Antibody Fv variants against a Tsukamurella YbaB/EbfC protein

An arginine stood out on one strand of the target site, with a second arginine beside it and a small hydrophobic patch nearby. The target was a YbaB/EbfC DNA-binding family protein from Tsukamurella, possibly a single domain of it, and the binder was an antibody Fv. All structures and binding effects here were computed, so they should be read as predictions rather than measurements.

Target sequence: MSIATSTNGGLRVRANDQGTPLQITIEPGELRREPQELANAIVRLCAEAATSAGLARRAELERAGVAEPVLRALRLPEPPPRTPSAVVDEGIDSWLRRG

Starting Fv: VH: QVQLVQSGAEVKKPGASVKVSCKASGYTFTSYIMHWVRQAPGQGLEWMGFIFAKGGAKKYNEKFKGKATMTSDTSASTAYMELSSLRSDDTAVYYCARETVSHDSVLDYWGQGTTVTVSS VL: DIVMTQSPSTLSASVGDRVTITCKASQSIGSSLAWYQQKPGKAPKLLISDASTLESGVPSRFSGSGSGTEFTLTISSLQPDDFATYFCQQTFQPPATFGQGTKLEIK

Folding the sequences together gives this model.
């Protein structure tokens, strides 16, 4: 299972190992948003949770010795390029704003 | 195999600050939400907030906004809680606890607790 | 905030007894309720999630039931290891609030 969250923590999605959303949490304060904005935010979090599930599955298979050509055939997402900046503290929220 | 190991007990004077650490092992730190819960002496449990290291999302119980600051260090698999402007009624055991992936806010593994004592 | 009220505050019982602890929510929380066990000087341990789902490794003598506003934790045949304080927690909406606890003591 994997989790994606909005930056204020008010929207959360849980997906299974196949990336299917199983639970969506909407805190009451989020219901004041315009309905289509809320819907689009949830869809974006679902996509993020699915990508996270695929990355976790890829890492699991790599630890089990599965070769790169097999991973490509399974169409698992590739991890993002490693960024040198690593201070992931104090209000860092880029994952949700830019997908 | 999942383990949350917290920093040791702290004795502080009123007005000081304290930073409690919670080092996670046995799971992928960035895949789980971490909560903080306090327990005043002889009292029940009080939810303080959560942090999700992936992306830095945070949610505070309104009671603790301005008192508590949650941070994390992904490279060290460690969550932190800083308490500022300590008062005697901040005396409590502070727990980190991992949220289960299956249910929102359900806490399946807990740290051993960090006792913070504030006395003049 | 959703207030969780447990009863009784203290319960004395003997090994082998069937015991029941009640948790009442100030509003409907569906099945979004967890139960925890805490022994003196130790962190809480998760027993039950989603009102009735027993966590892995928890003995089957523990069970949970209820929905809406009223929930129960039942121990069908009390063992020495079960003497502890028990907390319910609503997981329906922030802030996630706990009951005040029920201390289960040996008679």
């Amino acid at each position: 299972m994997s989790i994606a969250t909005s930056t204020n923590g008010g929207l959360r999605v849980r997906a299974n190992d196949q990336g299917t959303p199983l639970q969506i949490t909407i805190e009451p304060g989020e219901l004041r948003r315009e309905p289509q904005e809320l819907a689009n935010a949830i869809v974006r979090l679902c996509a993020e949770a699915a990508t996270s599930a695929g990355l976790a599955r890829r890492a699991e298979l790599e630890r089990a010795g599965v070769a790169e050509p097999v991973l490509r055939a399974l169409r698992l997402p590739e991890p993002p390029p490693r960024t040198p900046s690593a201070v992931v503290d104090e209000g860092i929220d880029s994952w949700l704003r830019r997908g | 195999q999942v383990q949350l190991v917290q920093s040791g007990a702290e004795v502080k004077k009123p007005g000081a600050s304290v930073k409690v650490s919670c080092k996670a092992s046995g799971y992928t730190f960035t895949s789980y939400i971490m909560h903080w819960v306090r327990q005043a002496p002889g009292q029940g449990l009080e939810w303080m907030g959560f942090i999700f290291a992936k992306g830095g999302a945070k949610k505070y119980n309104e009671k603790f906004k301005g008192k508590a600051t949650m941070t994390s260090d992904t490279s060290a698999s460690t969550a932190y809680m800083e308490l500022s402007s300590l008062r005697s009624d901040d005396t409590a055991v502070y727990y980190c606890a991992r949220e289960t992936v299956s249910h929102d806010s359900v806490l399946d593994y807990w740290g051993q607790g960090t006792t913070v004592t504030v006395s003049s | 905030d959703i207030v969780m009220t447990q009863s009784p505050s203290t319960l004395s019982a003997s090994v082998g007894d069937r015991v029941t602890i009640t948790c009442k929510a100030s509003q409907s929380i569906g099945s979004s309720l967890a139960w925890y066990q805490q022994k003196p000087g130790k962190a809480p341990k998760l027993l039950i999630s989603d009102a009735s789902t027993l966590e892995s490794g928890v003995p089957s003598r523990f069970s949970g039931s209820g929905s809406g506003t009223e929930f129960t934790l039942t121990i069908s045949s009390l063992q020495p290891d079960d003497f502890a304080t028990y907390f319910c927690q609503q997981t329906f909406q922030p802030p996630a609030t706990f009951g005040q606890g029920t201390k289960l003591e040996i008679k």

Numbering ran sequentially along each chain, without an antibody scheme. At the start, heavy-chain Asp104 in CDR-H3 formed salt bridges with target Arg12 and Arg14, and heavy-chain Glu99 also paired with Arg14. Heavy-chain Ile33, Phe52 and Val101 gathered around target Ile3. Each variant was compared with the parent sequence, meaning the best design up to that point.

Variant 1. With heavy-chain G55N and K59S, predicted binding improved. In CDR-H2, Gly55 had only grazed target Trp95, whereas Asn55 hydrogen-bonded to the backbone and side chain of target Thr5. Ser59 hydrogen-bonded to target Glu27, against which the lysine had packed. The pose shifted, and heavy-chain Ile33 left target Ile3. The new polar contacts plausibly helped, though neither edit was tested alone. Both were carried forward.

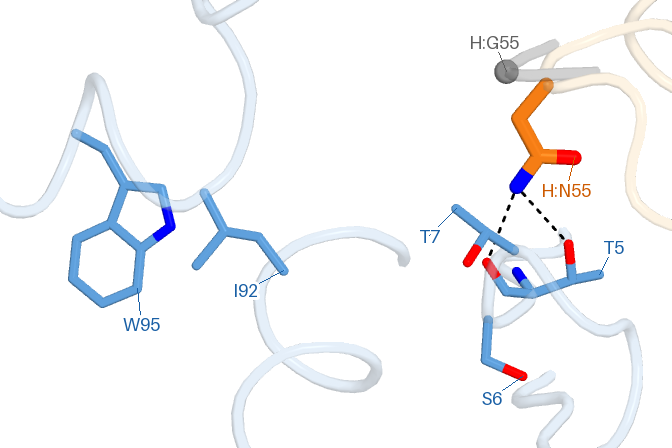
Heavy-chain G55N near target Thr5, Ser6, Thr7 and Trp95, with the old residue gray, the new side chain orange and target residues blue. Each close-up shows one of several predicted models, with close polar atoms joined by dashes; the discussion ignores those that don't recur across predictions.

Variant 2. Introducing heavy-chain S31V and K58S lowered the predicted affinity. Before and after, position 31 in CDR-H1 only brushed target Ile3, and position 58 in CDR-H2 skimmed the target loop from Thr7 to Gly9. Heavy-chain Ile33 and Ser59 even gained packing on target Ile3 and Gly9, respectively. The contacts did not explain the decline, and the edits were dropped.

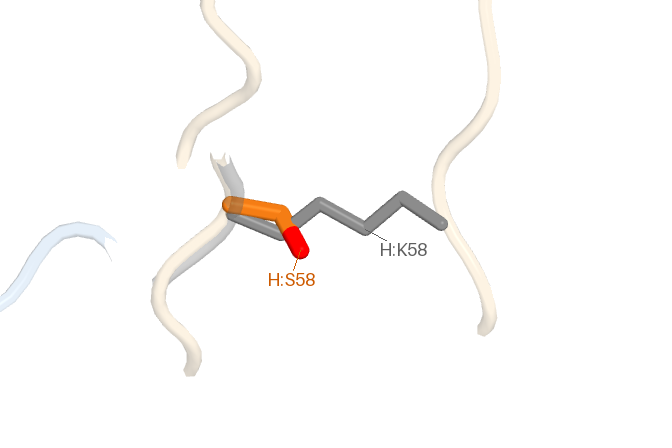
Heavy-chain K58S, with no target residue near enough to be drawn.

Variant 3. Put simply, heavy-chain K54D and D104W were predicted to make the Fv stick far less tightly. Lys54 in CDR-H2 had hydrogen-bonded to target Ser52, while Asp104 had engaged target Arg12, Arg14, Gln23 and Thr25. The variant could not be placed reliably. Replacing a carboxylate with a bulky indole beside the arginines was a likely cause, although K54D may have contributed. Neither edit was kept.

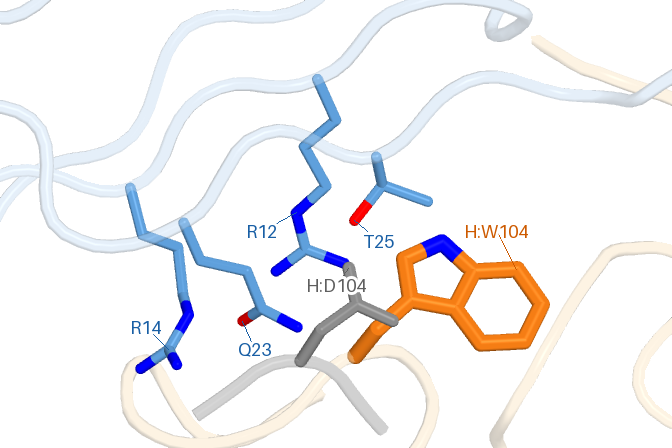
Heavy-chain D104W with target Arg12, Arg14, Gln23 and Thr25.

Variant 4. Heavy-chain S31R and F52L greatly impaired modelled binding. Ser31 had scarcely reached target Ile3, but the Phe52 ring in CDR-H2 had rested against target Ile3 and Thr5. No dependable pose emerged. Leucine may have lacked the ring's broad surface, or the added arginine may have been unwelcome near an already basic site. The parent sequence stood.

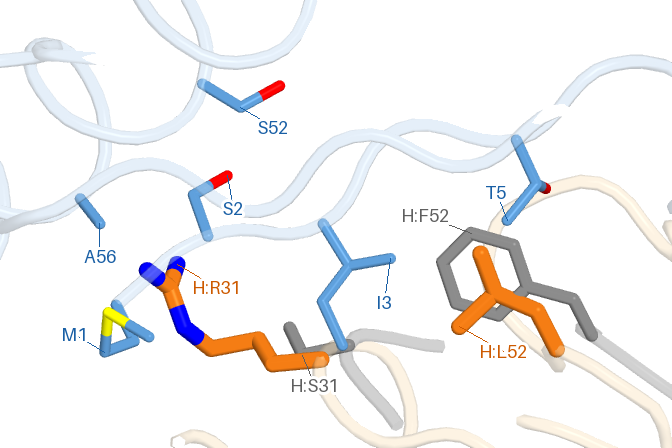
Heavy-chain S31R and F52L with target Met1, Ile3, Thr5 and Ser52.

Variant 5. Entry note: the heavy-chain V101L variant was predicted to bind more tightly than the parent sequence. Like valine, leucine at this CDR-H3 position packed against target Met1 and Ile3 and bonded through its backbone to target Arg14. Heavy-chain Ile33 also regained its contact with target Ile3. The longer side chain probably filled the hydrophobic patch better, and the edit was retained.

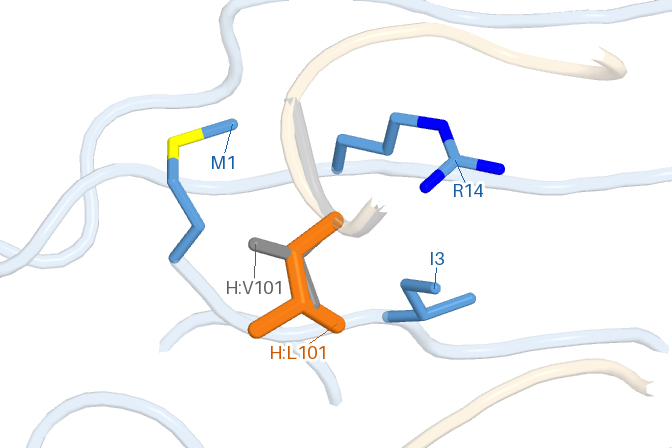
Heavy-chain V101L with target Met1, Ile3 and Arg14.

Variant 6. When heavy-chain N55Y was made, predicted binding was compromised. Tyrosine lay against target Ala4 but gave up the asparagine's hydrogen bonds to target Thr5. A compact amide apparently suited this strand better than an aromatic ring, so Asn55 stayed.

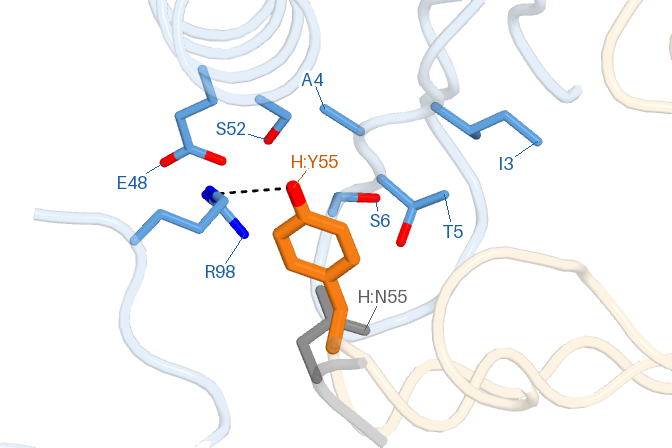
Heavy-chain N55Y with target Ile3, Ala4, Thr5 and Ser6.

Variant 7. Introducing heavy-chain F52T and N55H sharply lowered the computed affinity. Phe52 had covered target Ile3 and Thr5, and Asn55 had hydrogen-bonded to that threonine, but the new pose was too uncertain to interpret. As in variant 4, a large loss accompanied removal of the phenyl ring, although a second edit again clouded the cause. Both edits were discarded.

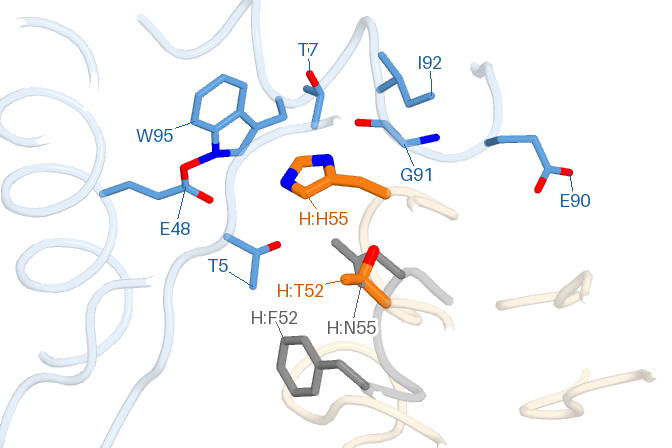
Heavy-chain F52T and N55H with target Thr5, Thr7, Glu48 and Trp95.

Variant 8. In short, heavy-chain A57Y and L101W made the modelled Fv hold the target far less tightly. Ala57 in CDR-H2 had sat against target Thr7, and Leu101 against target Met1 and Ile3. No trustworthy complex was obtained. Either large ring could have crowded a place that fitted a smaller side chain, and neither was adopted.

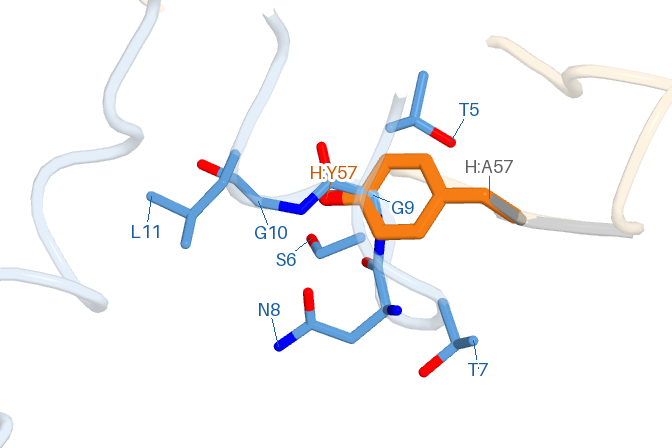
Heavy-chain A57Y, laid onto the parent sequence's pose, with target Thr5 through Leu11.

Variant 9. Heavy-chain D104N severely impaired predicted binding. Asparagine still touched target Arg12 and hydrogen-bonded to target Arg14 and Thr25, but the aspartate's salt bridges and its backbone bond to target Gln23 were gone. New contacts elsewhere, including a salt bridge from heavy-chain Glu99 to target Arg12, did not compensate. Because the side chains are nearly the same size, the loss pointed to charge. Asp104 remained.

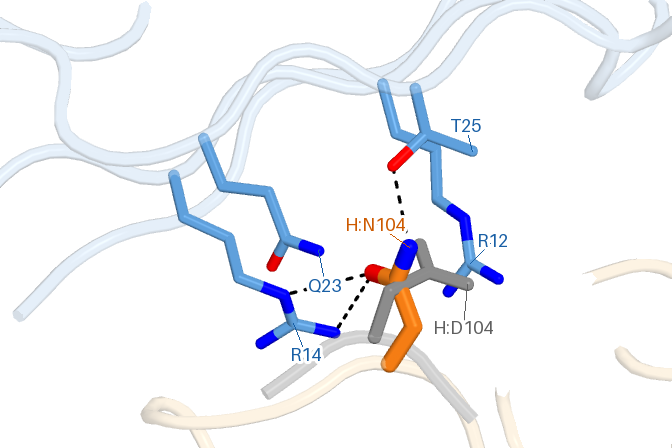
Heavy-chain D104N with target Arg12, Arg14, Gln23 and Thr25.

Variant 10. The variant with heavy-chain S31I and light-chain P94N was computed to bind more tightly than the parent sequence. Position 31 still only grazed target Ile3. In CDR-L3, Pro94 had packed against target Thr25 and Glu27. Asn94 stayed against Glu27 and hydrogen-bonded to it through both side chain and backbone, plausibly using the backbone NH that proline lacks. Heavy-chain Lys54 and Lys58 gained bonds to the target backbone at Ile3 and Thr7, respectively. Meanwhile, heavy-chain Asn55 lost its bond to the target Thr5 side chain, Ser59 its bond to target Glu27, and Asp104 its bond to target Gln23. Credit could not be divided, and both edits were carried forward.

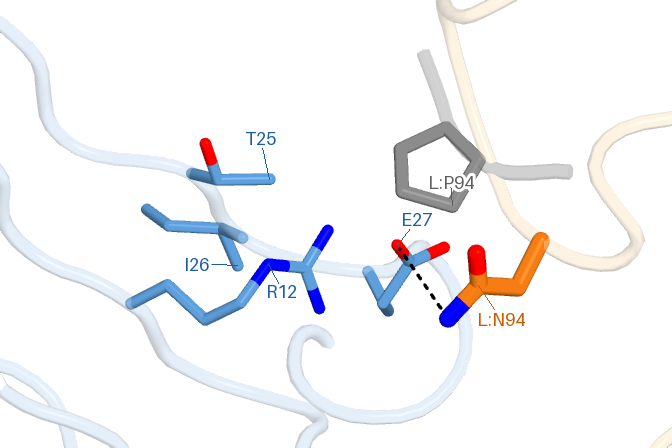
Light-chain P94N with target Arg12, Thr25, Ile26 and Glu27.

Variant 11. With heavy-chain I33L and T100S, binding was expected to weaken. Leu33 in CDR-H1 still met target Ile3, and Ser100 in CDR-H3 kept the backbone bond to target Arg14, though heavy-chain Lys54 lost its bond to the target Ile3 backbone. Both edits removed beta branching, which may have supported the loops, but the contacts gave no clear explanation. The edits were set aside.

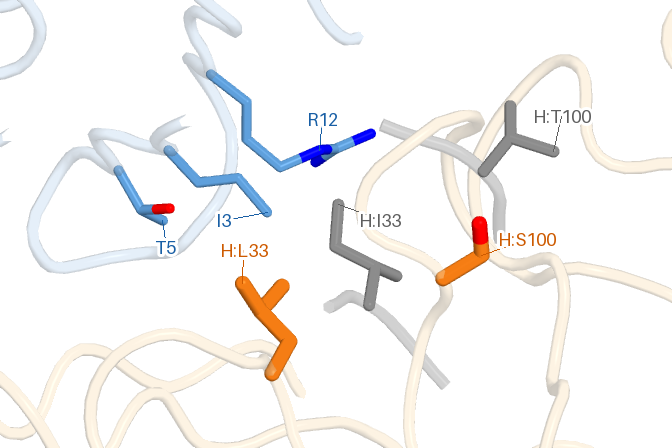
Heavy-chain I33L and T100S with target Ile3, Thr5 and Arg12.

Variant 12. Introducing heavy-chain E99Q reduced the predicted affinity. The salt bridge to target Arg14 disappeared, leaving glutamine in faint contact with target Ile3. Heavy-chain Thr100 and Leu101 lost their backbone bonds to that arginine while Ser102 gained one, and heavy-chain Lys54 released target Ile3. The glutamate's charge seemed to help seat the arginine against CDR-H3, and Glu99 was kept.

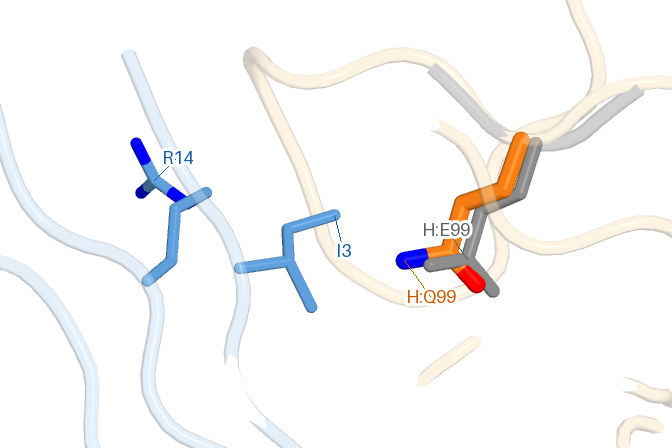
Heavy-chain E99Q with target Ile3 and Arg14.

Variant 13. Put simply, light-chain N94I was predicted to leave the Fv sticking about as before. Isoleucine preserved the packing and backbone hydrogen bond with target Glu27 while losing the side-chain bond, which therefore looked dispensable. The parent sequence kept Asn94.

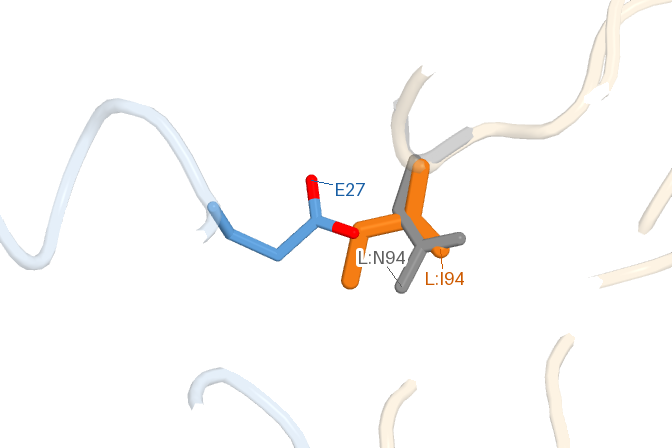
Light-chain N94I beside target Glu27, with the old binder laid onto the new pose.

Variant 14. Heavy-chain S59T and light-chain N94L impaired computed binding. Ser59 had lightly touched target Asn8 and Gly9, whereas threonine hydrogen-bonded to the Asn8 backbone. Leu94 lost the side-chain bond to target Glu27 but kept the same contacts as the tolerated isoleucine. Heavy-chain Lys54 again lost its bond to target Ile3. Either threonine's extra methyl or leucine's shape may have disturbed the fit, and both were dropped.

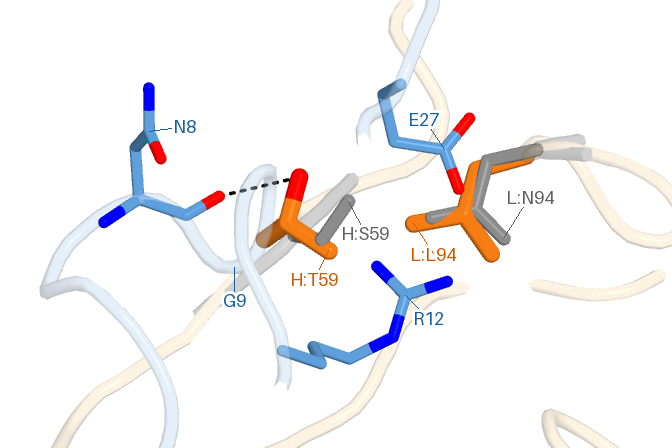
Heavy-chain S59T and light-chain N94L with target Asn8, Gly9, Arg12 and Glu27.

Variant 15. Entry note: the variant with heavy-chain D104Y and light-chain N94M was predicted to bind far less tightly than the parent sequence. Tyrosine packed broadly and hydrogen-bonded to the target backbone at Arg12, Val13, Arg14 and Gln23, but could not form the aspartate's salt bridges. Heavy-chain Glu99 picked up one with target Arg12, as in variant 9. Met94 met target Glu27 just as isoleucine had, so the missing charge was the likelier cause. Neither edit was kept.

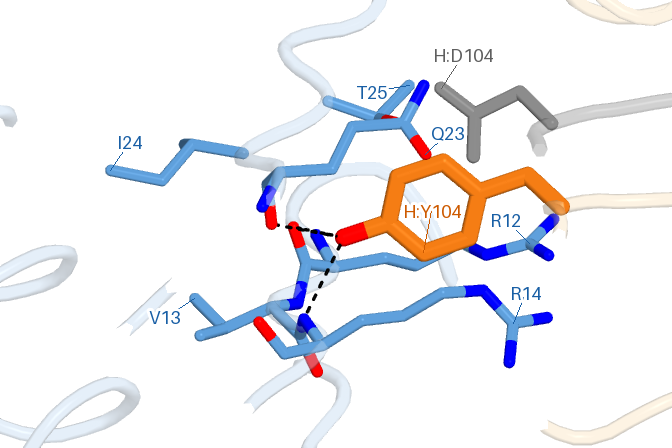
Heavy-chain D104Y with target Arg12, Val13, Arg14, Gln23 and Thr25.

The best design overall was variant 10, carrying heavy-chain S31I, G55N, K59S and V101L with light-chain P94N. Its interface was modelled with confidence, and its predicted binding was far better than that of the starting Fv.

Final Fv: VH: QVQLVQSGAEVKKPGASVKVSCKASGYTFTIYIMHWVRQAPGQGLEWMGFIFAKNGAKSYNEKFKGKATMTSDTSASTAYMELSSLRSDDTAVYYCARETLSHDSVLDYWGQGTTVTVSS VL: DIVMTQSPSTLSASVGDRVTITCKASQSIGSSLAWYQQKPGKAPKLLISDASTLESGVPSRFSGSGSGTEFTLTISSLQPDDFATYFCQQTFQNPATFGQGTKLEIK

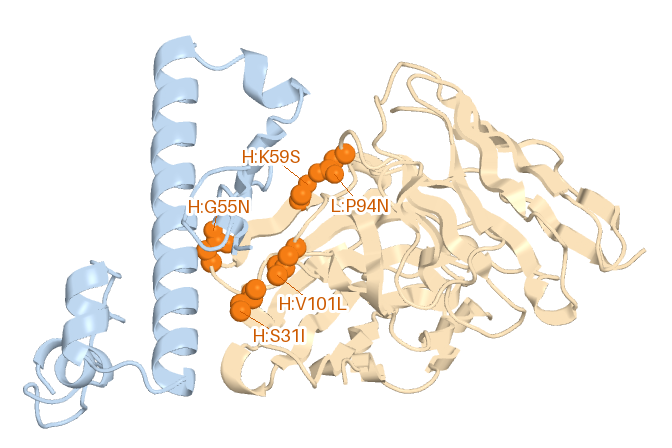
The whole final complex, with the target pale blue, the binder pale orange and side chains that differ from the start as orange spheres.

The predictions most clearly favored negative charge facing target Arg12 and Arg14, supplied by heavy-chain Asp104 and Glu99. Around target Met1, Ile3 and Thr5, they favored heavy-chain leucine at 101 and a compact hydrogen-bonding asparagine at 55. Paired edits gave less direct support for an aromatic Phe52, a beta-branched Ile33 and small residues at 57 and 59 in the heavy chain. At light-chain 94, asparagine and isoleucine served about equally, each offering a backbone hydrogen bond to target Glu27. The changes to avoid were neutralizing either acid, even in exchange for more contacts, putting tyrosine at heavy-chain 55 and, less certainly, removing the ring at heavy-chain 52 or adding large rings at 57 and 101.